# Mutations in a minibinder against an NlpC/P60 domain-containing protein

Target sequence, from a Myxococcaceae NlpC/P60 domain-containing protein: MLSFQKAKGLKQDGIVGPKTWGALNAGGVKPPPKPQPGTKGTAEAFVQKALAQKGDRYVFGAETNLNDPNPSKFDCSELVQWAAHQAGVSVPDGTMNQVPYFKQKGTTISVDEALRTRGALLYRPGHVAISLGDGRTIEARGSAYGVGIFNANGRGWTSGALIPGLKYG

Starting minibinder, 83 residues: DEYEDIDEDQVDVFEDWSSEEVEKMLRDIYRMKRELLRFVRKNKGRLTKLQREIAEWILAVILYYERLFKYVLKRAKKRELSQ

Predicted structure:
């Protein structure tokens, strides 16, 4: 049971999901998850939702109810997706789908710009963190760390992004 | 070194996985890698810029997990030999 859940989470949210193949086959980015009601959100609201989860456990392949106001566990991409949902915008499941989505929306930015932009996203293959704009991140980092605040430098980030629909400050 | 870029933060996530579970995951990873490369090869010269960038990202993620799970497999087999 436990190993099936871990493998299922990886297939659905990580490496192999129908959303990823859909993006390739359609020549475009998969539709986002069901839309939130149209509430204007700010990058600060997004950041504050993520910060409120500091101390939560890291669970690989965690599936979080996006409407749960206080989930107890996250993986890296679900913290982003959940916090975005709580701030009134939507992003796709998983880092594999998120970066293509931002490329289609035209909101990818450099790593240097993301490091300076509170609420921007920092990506490397297999991982995502939320920039605090000051050289730190809020992220679900791994089982030894959970959700916490870390130094963003020297972490091998390969790209940055802004979440469509958020107001950056 | 083949494992030089392993994200050590993620290795401990899989400490309770058996080598059998890891091998199953690696088979899925290898299948996805083959399918992606077949797709790219089949559509050579017909991919848009966006499709190429998406495929590059997907491949990067697949290669990351391939390296990670190969390392995790080595560790799992070592633990199982100690039992």
């Amino acid at each position: 049971m436990l190993s099936f859940q871990k493998a299922k989470g990886l297939k659905q949210d990580g490496i192999v999901g129908p959303k990823t193949w859909g993006a390739l086959n359609a020549g475009g980015v998969k539709p986002p998850p069901k839309p939130q009601p149209g509430t204007k959100g700010t990058a600060e609201a997004f950041v504050q939702k993520a910060l409120a989860q500091k101390g939560d456990r890291y669970v690989f392949g965690a599936e979080t109810n996006l409407n749960d106001p206080n989930p107890s566990k996250f993986d890296c991409s679900e913290l982003v997706q959940w916090a975005a949902h709580q701030a009134g915008v939507s992003v796709p499941d998983g880092t594999m789908n998120q970066v293509p989505y931002f490329k289609q929306k035209g909101t990818t930015i450099s790593v240097d710009e993301a490091l300076r932009t509170r609420g921007a996203l920092l990506y490397r293959p297999g991982h995502v963190a939320i920039s605090l704009g000051d050289g730190r991140t809020i992220e679900a980092r791994g089982s030894a760390y959970g959700v916490g605040i870390f130094n963003a430098n020297g972490r091998g980030w390969t790209s940055g992004a802004l979440i469509p629909g958020l107001k950056y400050g | 070194d083949e494992y030089e870029d392993i994200d050590e933060d993620q290795v401990d996530v899989f400490e309770d996985w058996s080598s059998e579970e890891v091998e199953k995951m690696l088979r899925d990873i290898y299948r996805m890698k083959r399918e992606l490369l077949r797709f790219v090869r089949k559509n050579k010269g017909r991919l848009t810029k966006l499709q190429r960038e998406i495929a590059e990202w997907i491949l990067a993620v697949i290669l990351y997990y391939e390296r990670l799970f190969k390392y995790v497999l080595k560790r799992a087999k070592k633990r199982e030999l100690s039992q």

The binder meets the site with three helices. Helix 1 and the loop before it face the target's Tyr58, Phe60, Arg124 and Arg141. Helix 2 lies against the target's Leu10, Ile15, Val16 and Trp21, while helix 3 runs across its Thr95 to Gln104 region and the loop at Pro125. All structures and effects on binding described here are computed predictions, not measurements. Each mutant is compared with the working design, the best sequence up to that point.

## M32I and Y65L

This mutant is far inferior by the score and has no reliable pose. In the starting design, binder Met32 rests on target Val16, and binder Tyr65 spans target Leu10, Ile15, Phe60 and Gly126. Leucine probably cannot cover as much surface as that ring, though the branched isoleucine may also contribute. Neither mutation is kept.

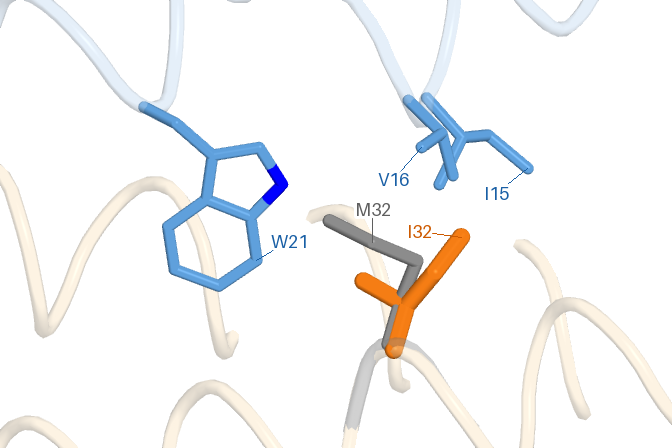
M32I overlaid on the earlier pose near target Ile15, Val16 and Trp21, with the old side chain gray, the new one orange and target residues blue. Throughout, dashed lines are the polar contacts of just the one model drawn; the text counts only contacts that most of the models share.

## D7S and V13L

The pair is inferior by the score and is dropped. Binder Ser7 cannot reproduce the salt bridge from Asp7 to target Arg124. Binder Leu13 retains valine's contacts with target Tyr58 and Phe60 and adds Ser143, but binder Gln10 loses its hydrogen bonds to target Tyr58 and the Arg141 backbone. The lost polar pairing appears to outweigh the added packing.

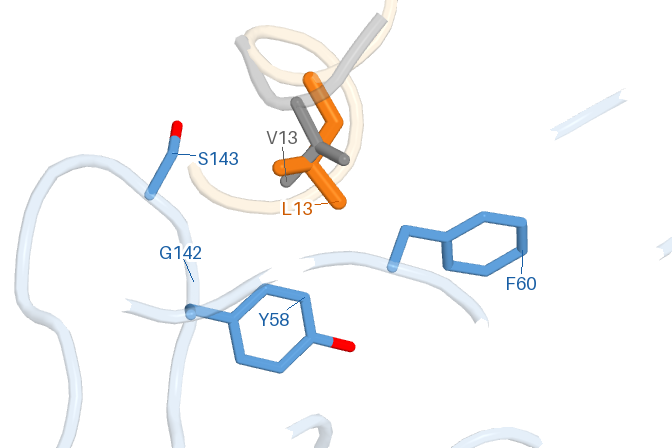
V13L beside target Tyr58, Phe60, Gly142 and Ser143.

## L50F and Y65A

By the score this mutant is greatly inferior, and its placement is uncertain. Binder Leu50 originally lies against target Lys103 and Gln104, where phenylalanine adds bulk. Alanine at binder position 65 removes the broad tyrosine ring. Together with Y65L, this suggests that the ring matters, although neither mutant isolates it.

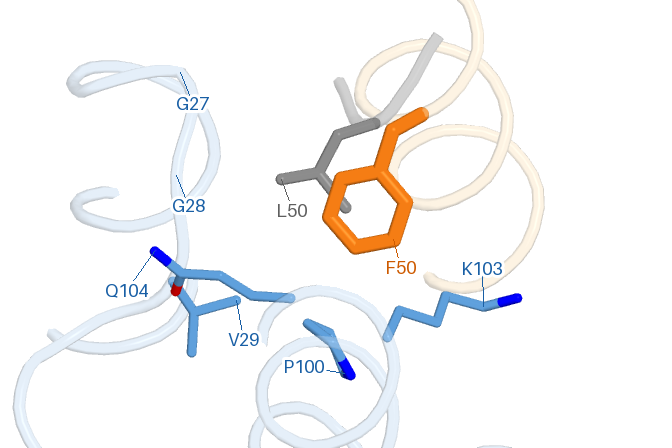
L50F overlaid on the earlier pose near target Pro100, Lys103 and Gln104.

## W17Y and I62E

The score is essentially unchanged, and the starting sequence remains the working design. Binder Trp17 has no consistent target contact, whereas Tyr17 reaches target Leu2. Binder position 62 only grazes the target as either isoleucine or glutamate, which may explain why a charge is tolerated. The hydrogen bond from binder Gln10 to target Tyr58 disappears.

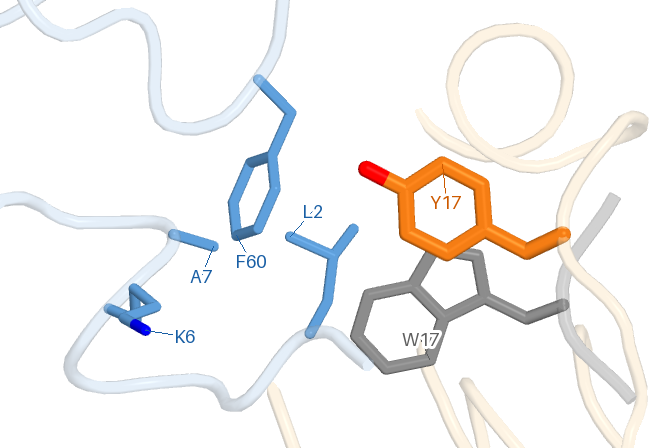
W17Y near target Leu2, Lys6, Ala7 and Phe60.

## E53K and A55V

These mutations give a far inferior score, with no dependable model of the complex. Binder Glu53 forms a salt bridge with target Lys103, so lysine would replace attraction with repulsion. Binder Ala55 only brushes target Leu24, and any effect of the larger valine cannot be separated out.

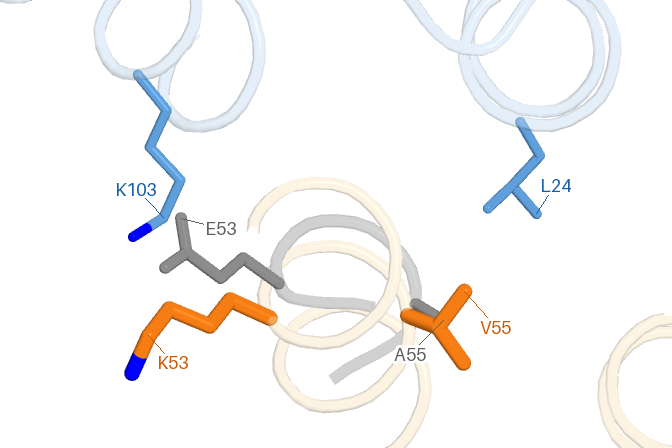
E53K and A55V overlaid on the earlier pose, with target Leu24 and Lys103.

## M32W and I54Y

The mutant is inferior by the score, despite wider local contact. Binder Trp32 adds target Ile15 to the Val16 contact of methionine. Binder Tyr54 keeps isoleucine's contacts with target Leu24 and Pro100, extends to Thr20, Ala23 and Val29, and hydrogen-bonds to Asn97. However, binder Gln10 loses its hydrogen bonds and binder Val13 leaves target Phe60. The added bulk may disturb the seating of helix 1.

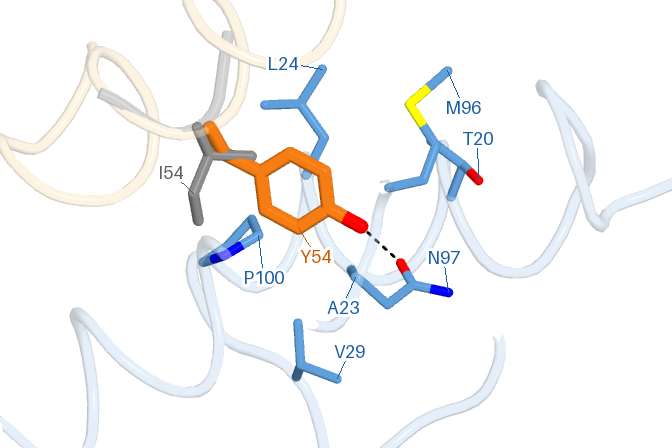
I54Y among target Thr20, Ala23, Leu24, Val29, Asn97 and Pro100.

## D16S and E53Q

A much inferior score results, and the binder cannot be placed with confidence. Binder Asp16 has no steady target contact in the working design, which makes E53Q the likelier cause. Glutamine is close to glutamate in size but lacks the charge that pairs with target Lys103.

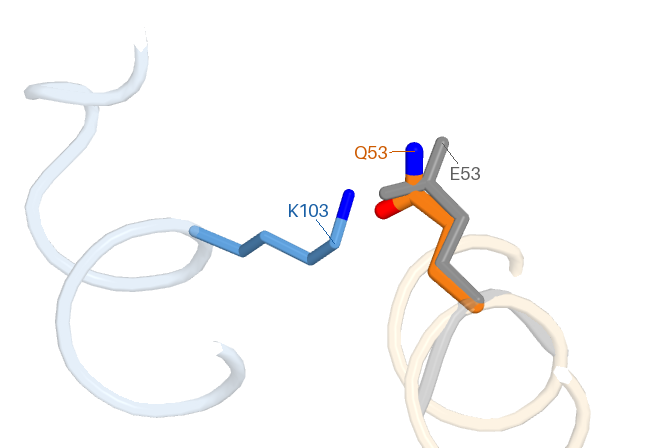
E53Q overlaid on the earlier pose beside target Lys103.

## F14W and D28Y

This mutant is level with the working design by the score and is not adopted. Binder Trp14 lies on target Phe60, as Phe14 does. Unlike Asp28, binder Tyr28 engages the target, resting on Ile15 and hydrogen-bonding to the Val16 backbone. That gain may be offset by binder Trp57 losing contact with target Thr95 and Tyr123.

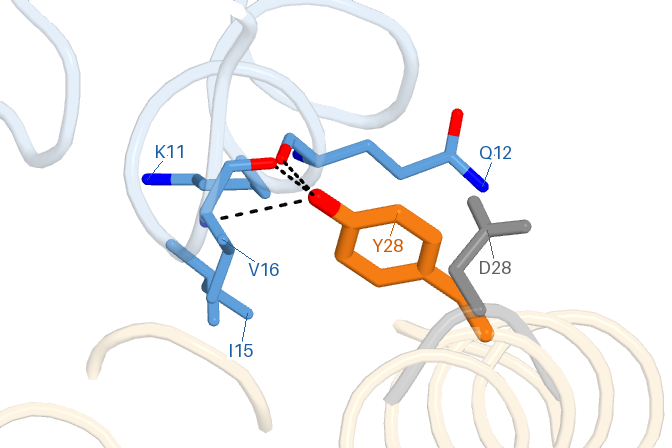
D28Y near target Lys11, Gln12, Ile15 and Val16.

## L50F and Y64L

The combination is inferior by a wide margin. Binder Phe50 retains contact with target Lys103 and Gln104 and adds Gly27 and Gly28. Binder Leu64, however, scarcely reaches target Pro125 and Gly126, which Tyr64 covers, and binder Asp9 and Gln10 lose their bonds to target Arg141. Aromatic rings pack well against proline, so Y64L is a plausible cause, but L50F is also present in an earlier low-scoring mutant.

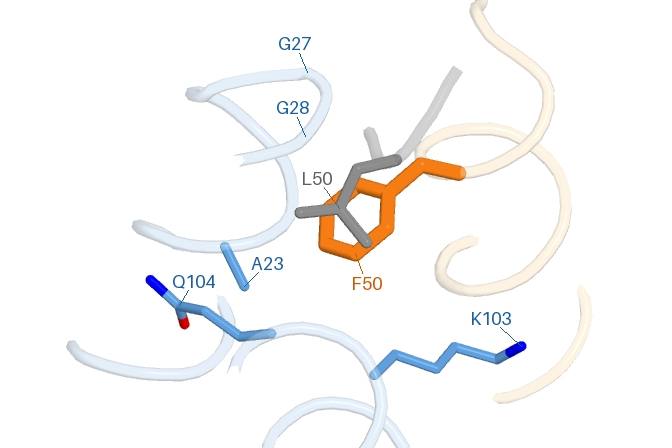
L50F near target Gly27, Gly28, Lys103 and Gln104.

## D9E and V61R

By the score the mutant is far inferior, and no trustworthy pose emerges. Binder Asp9 contacts target Tyr145 and pairs with Arg141; glutamate keeps the charge but lengthens the side chain. V61R is the more drastic mutation, putting a long, charged residue where binder Val61 sits against nonpolar target Met96 and Pro125. Crowding and burial of that charge are likely costs.

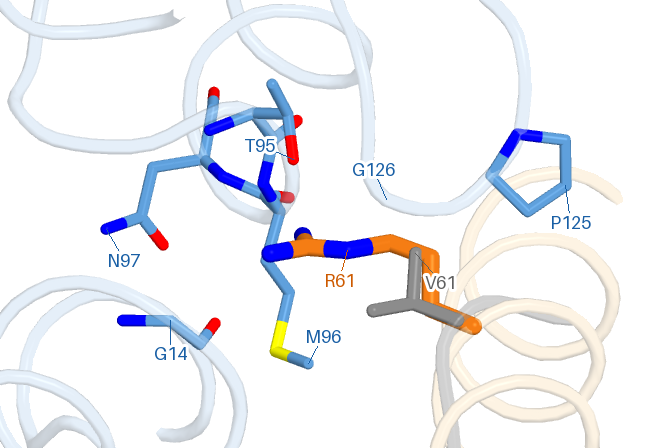
V61R overlaid on the earlier pose near target Thr95, Met96, Pro125 and Gly126.

## Q10D and D28R

This mutant is superior by the score and becomes the working design. Binder Asp10 trades glutamine's hydrogen bonds to target Tyr58 and Arg141 for a salt bridge with Arg124, against which binder Asp7 now also packs. Binder Arg28 only skims target Gly14. Helix 3 gives up some contact with target Thr95, Pro125 and Gly126. The new charge pair may help, but the gain cannot be assigned to either mutation alone.

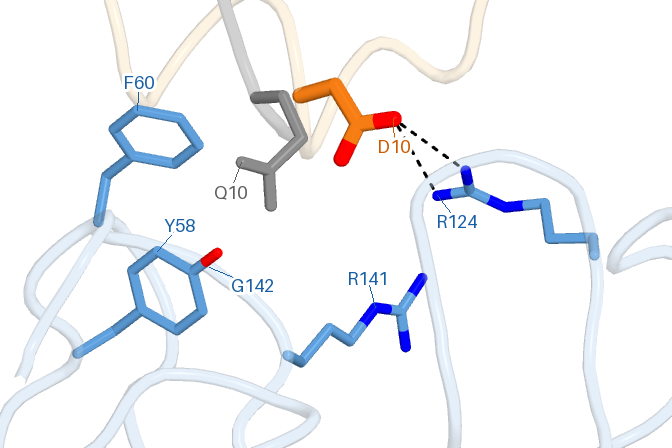
Q10D near target Tyr58, Arg124 and Arg141.

## D12S and R28H

The score is inferior, so binder Asp12 and Arg28 stay. Ser12 loses the faint contact of Asp12 with target Ala144, while His28 exchanges a marginal contact with target Gly14 for packing on Phe4. These contacts do not explain the decline.

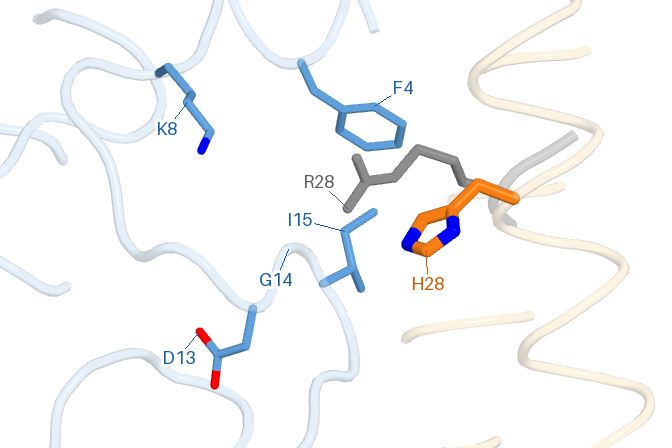
R28H near target Phe4, Lys8 and Gly14.

## E53I and A60G

This pair proves far inferior by the score. Binder Ile53 still lies against target Lys103 but offers no complementary charge, although Glu53 itself shows only packing in this working design. Binder Gly60, like alanine, hardly meets target Pro125, and glycine tends to destabilize helices. Binder Leu50 and Trp57 lose contact with target Lys103 and Pro125, respectively, suggesting a looser helix 3.

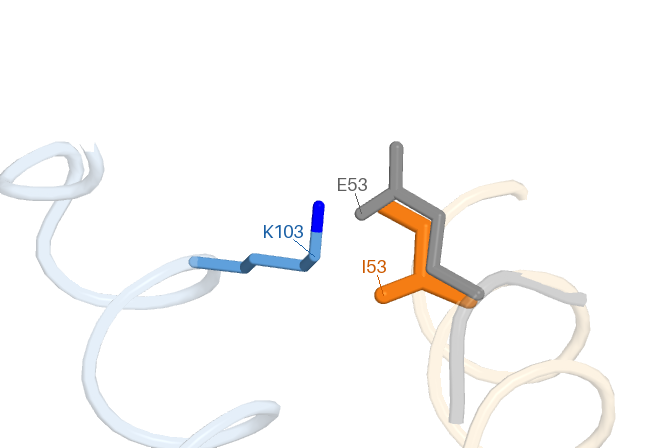
E53I beside target Lys103.

## V13T and I58K

The mutant is superior by the score, and both mutations are carried forward. Binder Thr13 keeps valine's contact with target Tyr58, gives up Phe60 and Gly142, and hydrogen-bonds to the Ser143 backbone. Binder Lys58 stays on target Met96 but exchanges isoleucine's Thr20 and Leu24 contacts for Trp21, whose ring suits a long lysine side chain.

The salt bridge from binder Glu53 to target Lys103 returns, as do the contacts of binder Trp57 with target Thr95 and binder Ala60 with target Pro125. Binder Gln51 loses its hydrogen bonds to the target backbone. Better seating of helix 3 may contribute, but neither mutation is tested alone.

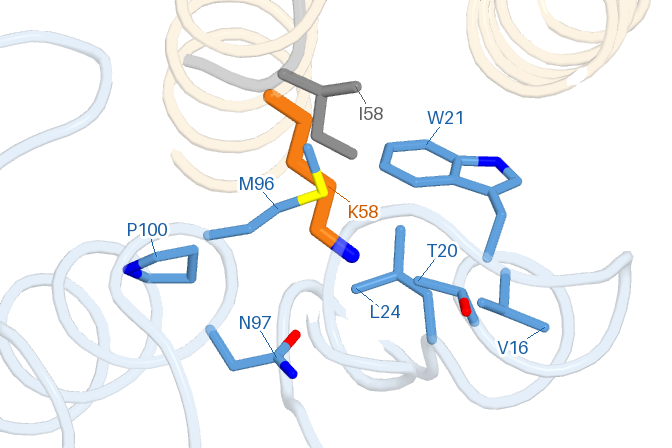
I58K among target Thr20, Trp21, Leu24 and Met96.

## D10I and I54V

The score shows no appreciable change, and the working design stands. Binder Val54 rests on target Pro100, as isoleucine does. Binder Ile10 packs against target Tyr58 in place of the Arg124 salt bridge. Binder Asp7 switches from target Arg124 to Arg141, while binder Asp9 moves from its Arg141 salt bridge to the Gly142 backbone. This patch appears to accept more than one arrangement.

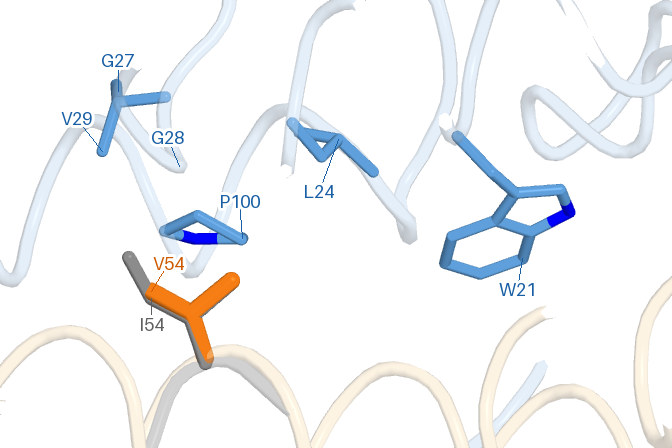
I54V near target Trp21, Leu24 and Pro100.

## F14E and E21A

By the score this mutant is inferior, and it is not kept. Binder Glu14 forms a salt bridge with target Arg57 in place of phenylalanine's packing on Phe60, and binder Ala21 loses a slight contact with target Ser3. The binder shifts, gaining contacts with target Ala26, Gly27 and Ser143, but its Thr13 disengages from target Tyr58 and Ser143. The aromatic contact may help hold helix 1 in position.

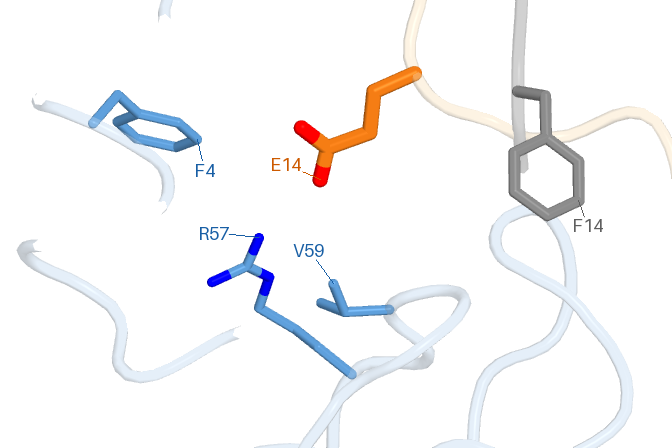
F14E near target Phe4, Arg57 and Val59, with the previous binder overlaid on the new pose.

## The resulting design

The best design carries Q10D, V13T, D28R and I58K. It is far superior to the start by the score, and its interface is predicted with confidence.

Final sequence: DEYEDIDEDDVDTFEDWSSEEVEKMLRRIYRMKRELLRFVRKNKGRLTKLQREIAEWKLAVILYYERLFKYVLKRAKKRELSQ

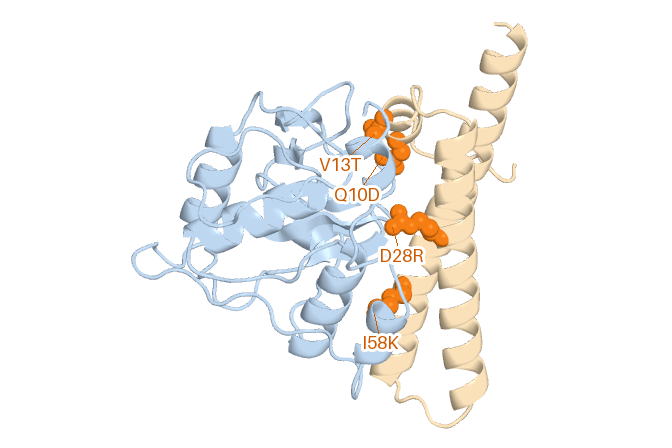
The final complex, with the target pale blue, the binder pale orange and the mutated side chains as orange spheres.

## What the predictions favor

Helix 3 carries much of the modelled interface. Binder Trp57, never mutated here, contacts target Thr95, Met96, Val99, Pro100, Tyr123, Arg124 and Pro125. Around it, the predictions favor glutamate at binder position 53 opposite target Lys103, aliphatic residues at 50, 54 and 61, and tyrosines at 64 and 65 over the target's Pro125, Gly126 and Phe60. Lysine at binder position 58 is accommodated against target Trp21 and Met96.

Around helix 1, the predictions favor acidic residues facing target Arg124 and Arg141, supplied by binder Asp7, Asp9 and Asp10, although position 10 also tolerates isoleucine. Threonine at binder position 13 suits the target's Ser143 backbone, and an aromatic ring at 14 suits its Phe60. On helix 2, binder Met25 and Met32 cover target Leu10 and Ile15.

The mutations to avoid in the binder are those that remove the charge at 53, shrink either tyrosine, put glycine at 60 or arginine at 61, or add large rings at 32, 50 or 54. Because all were tested in pairs, these assignments remain inferences. Added local contact does not by itself improve predicted binding, particularly when contacts elsewhere are lost.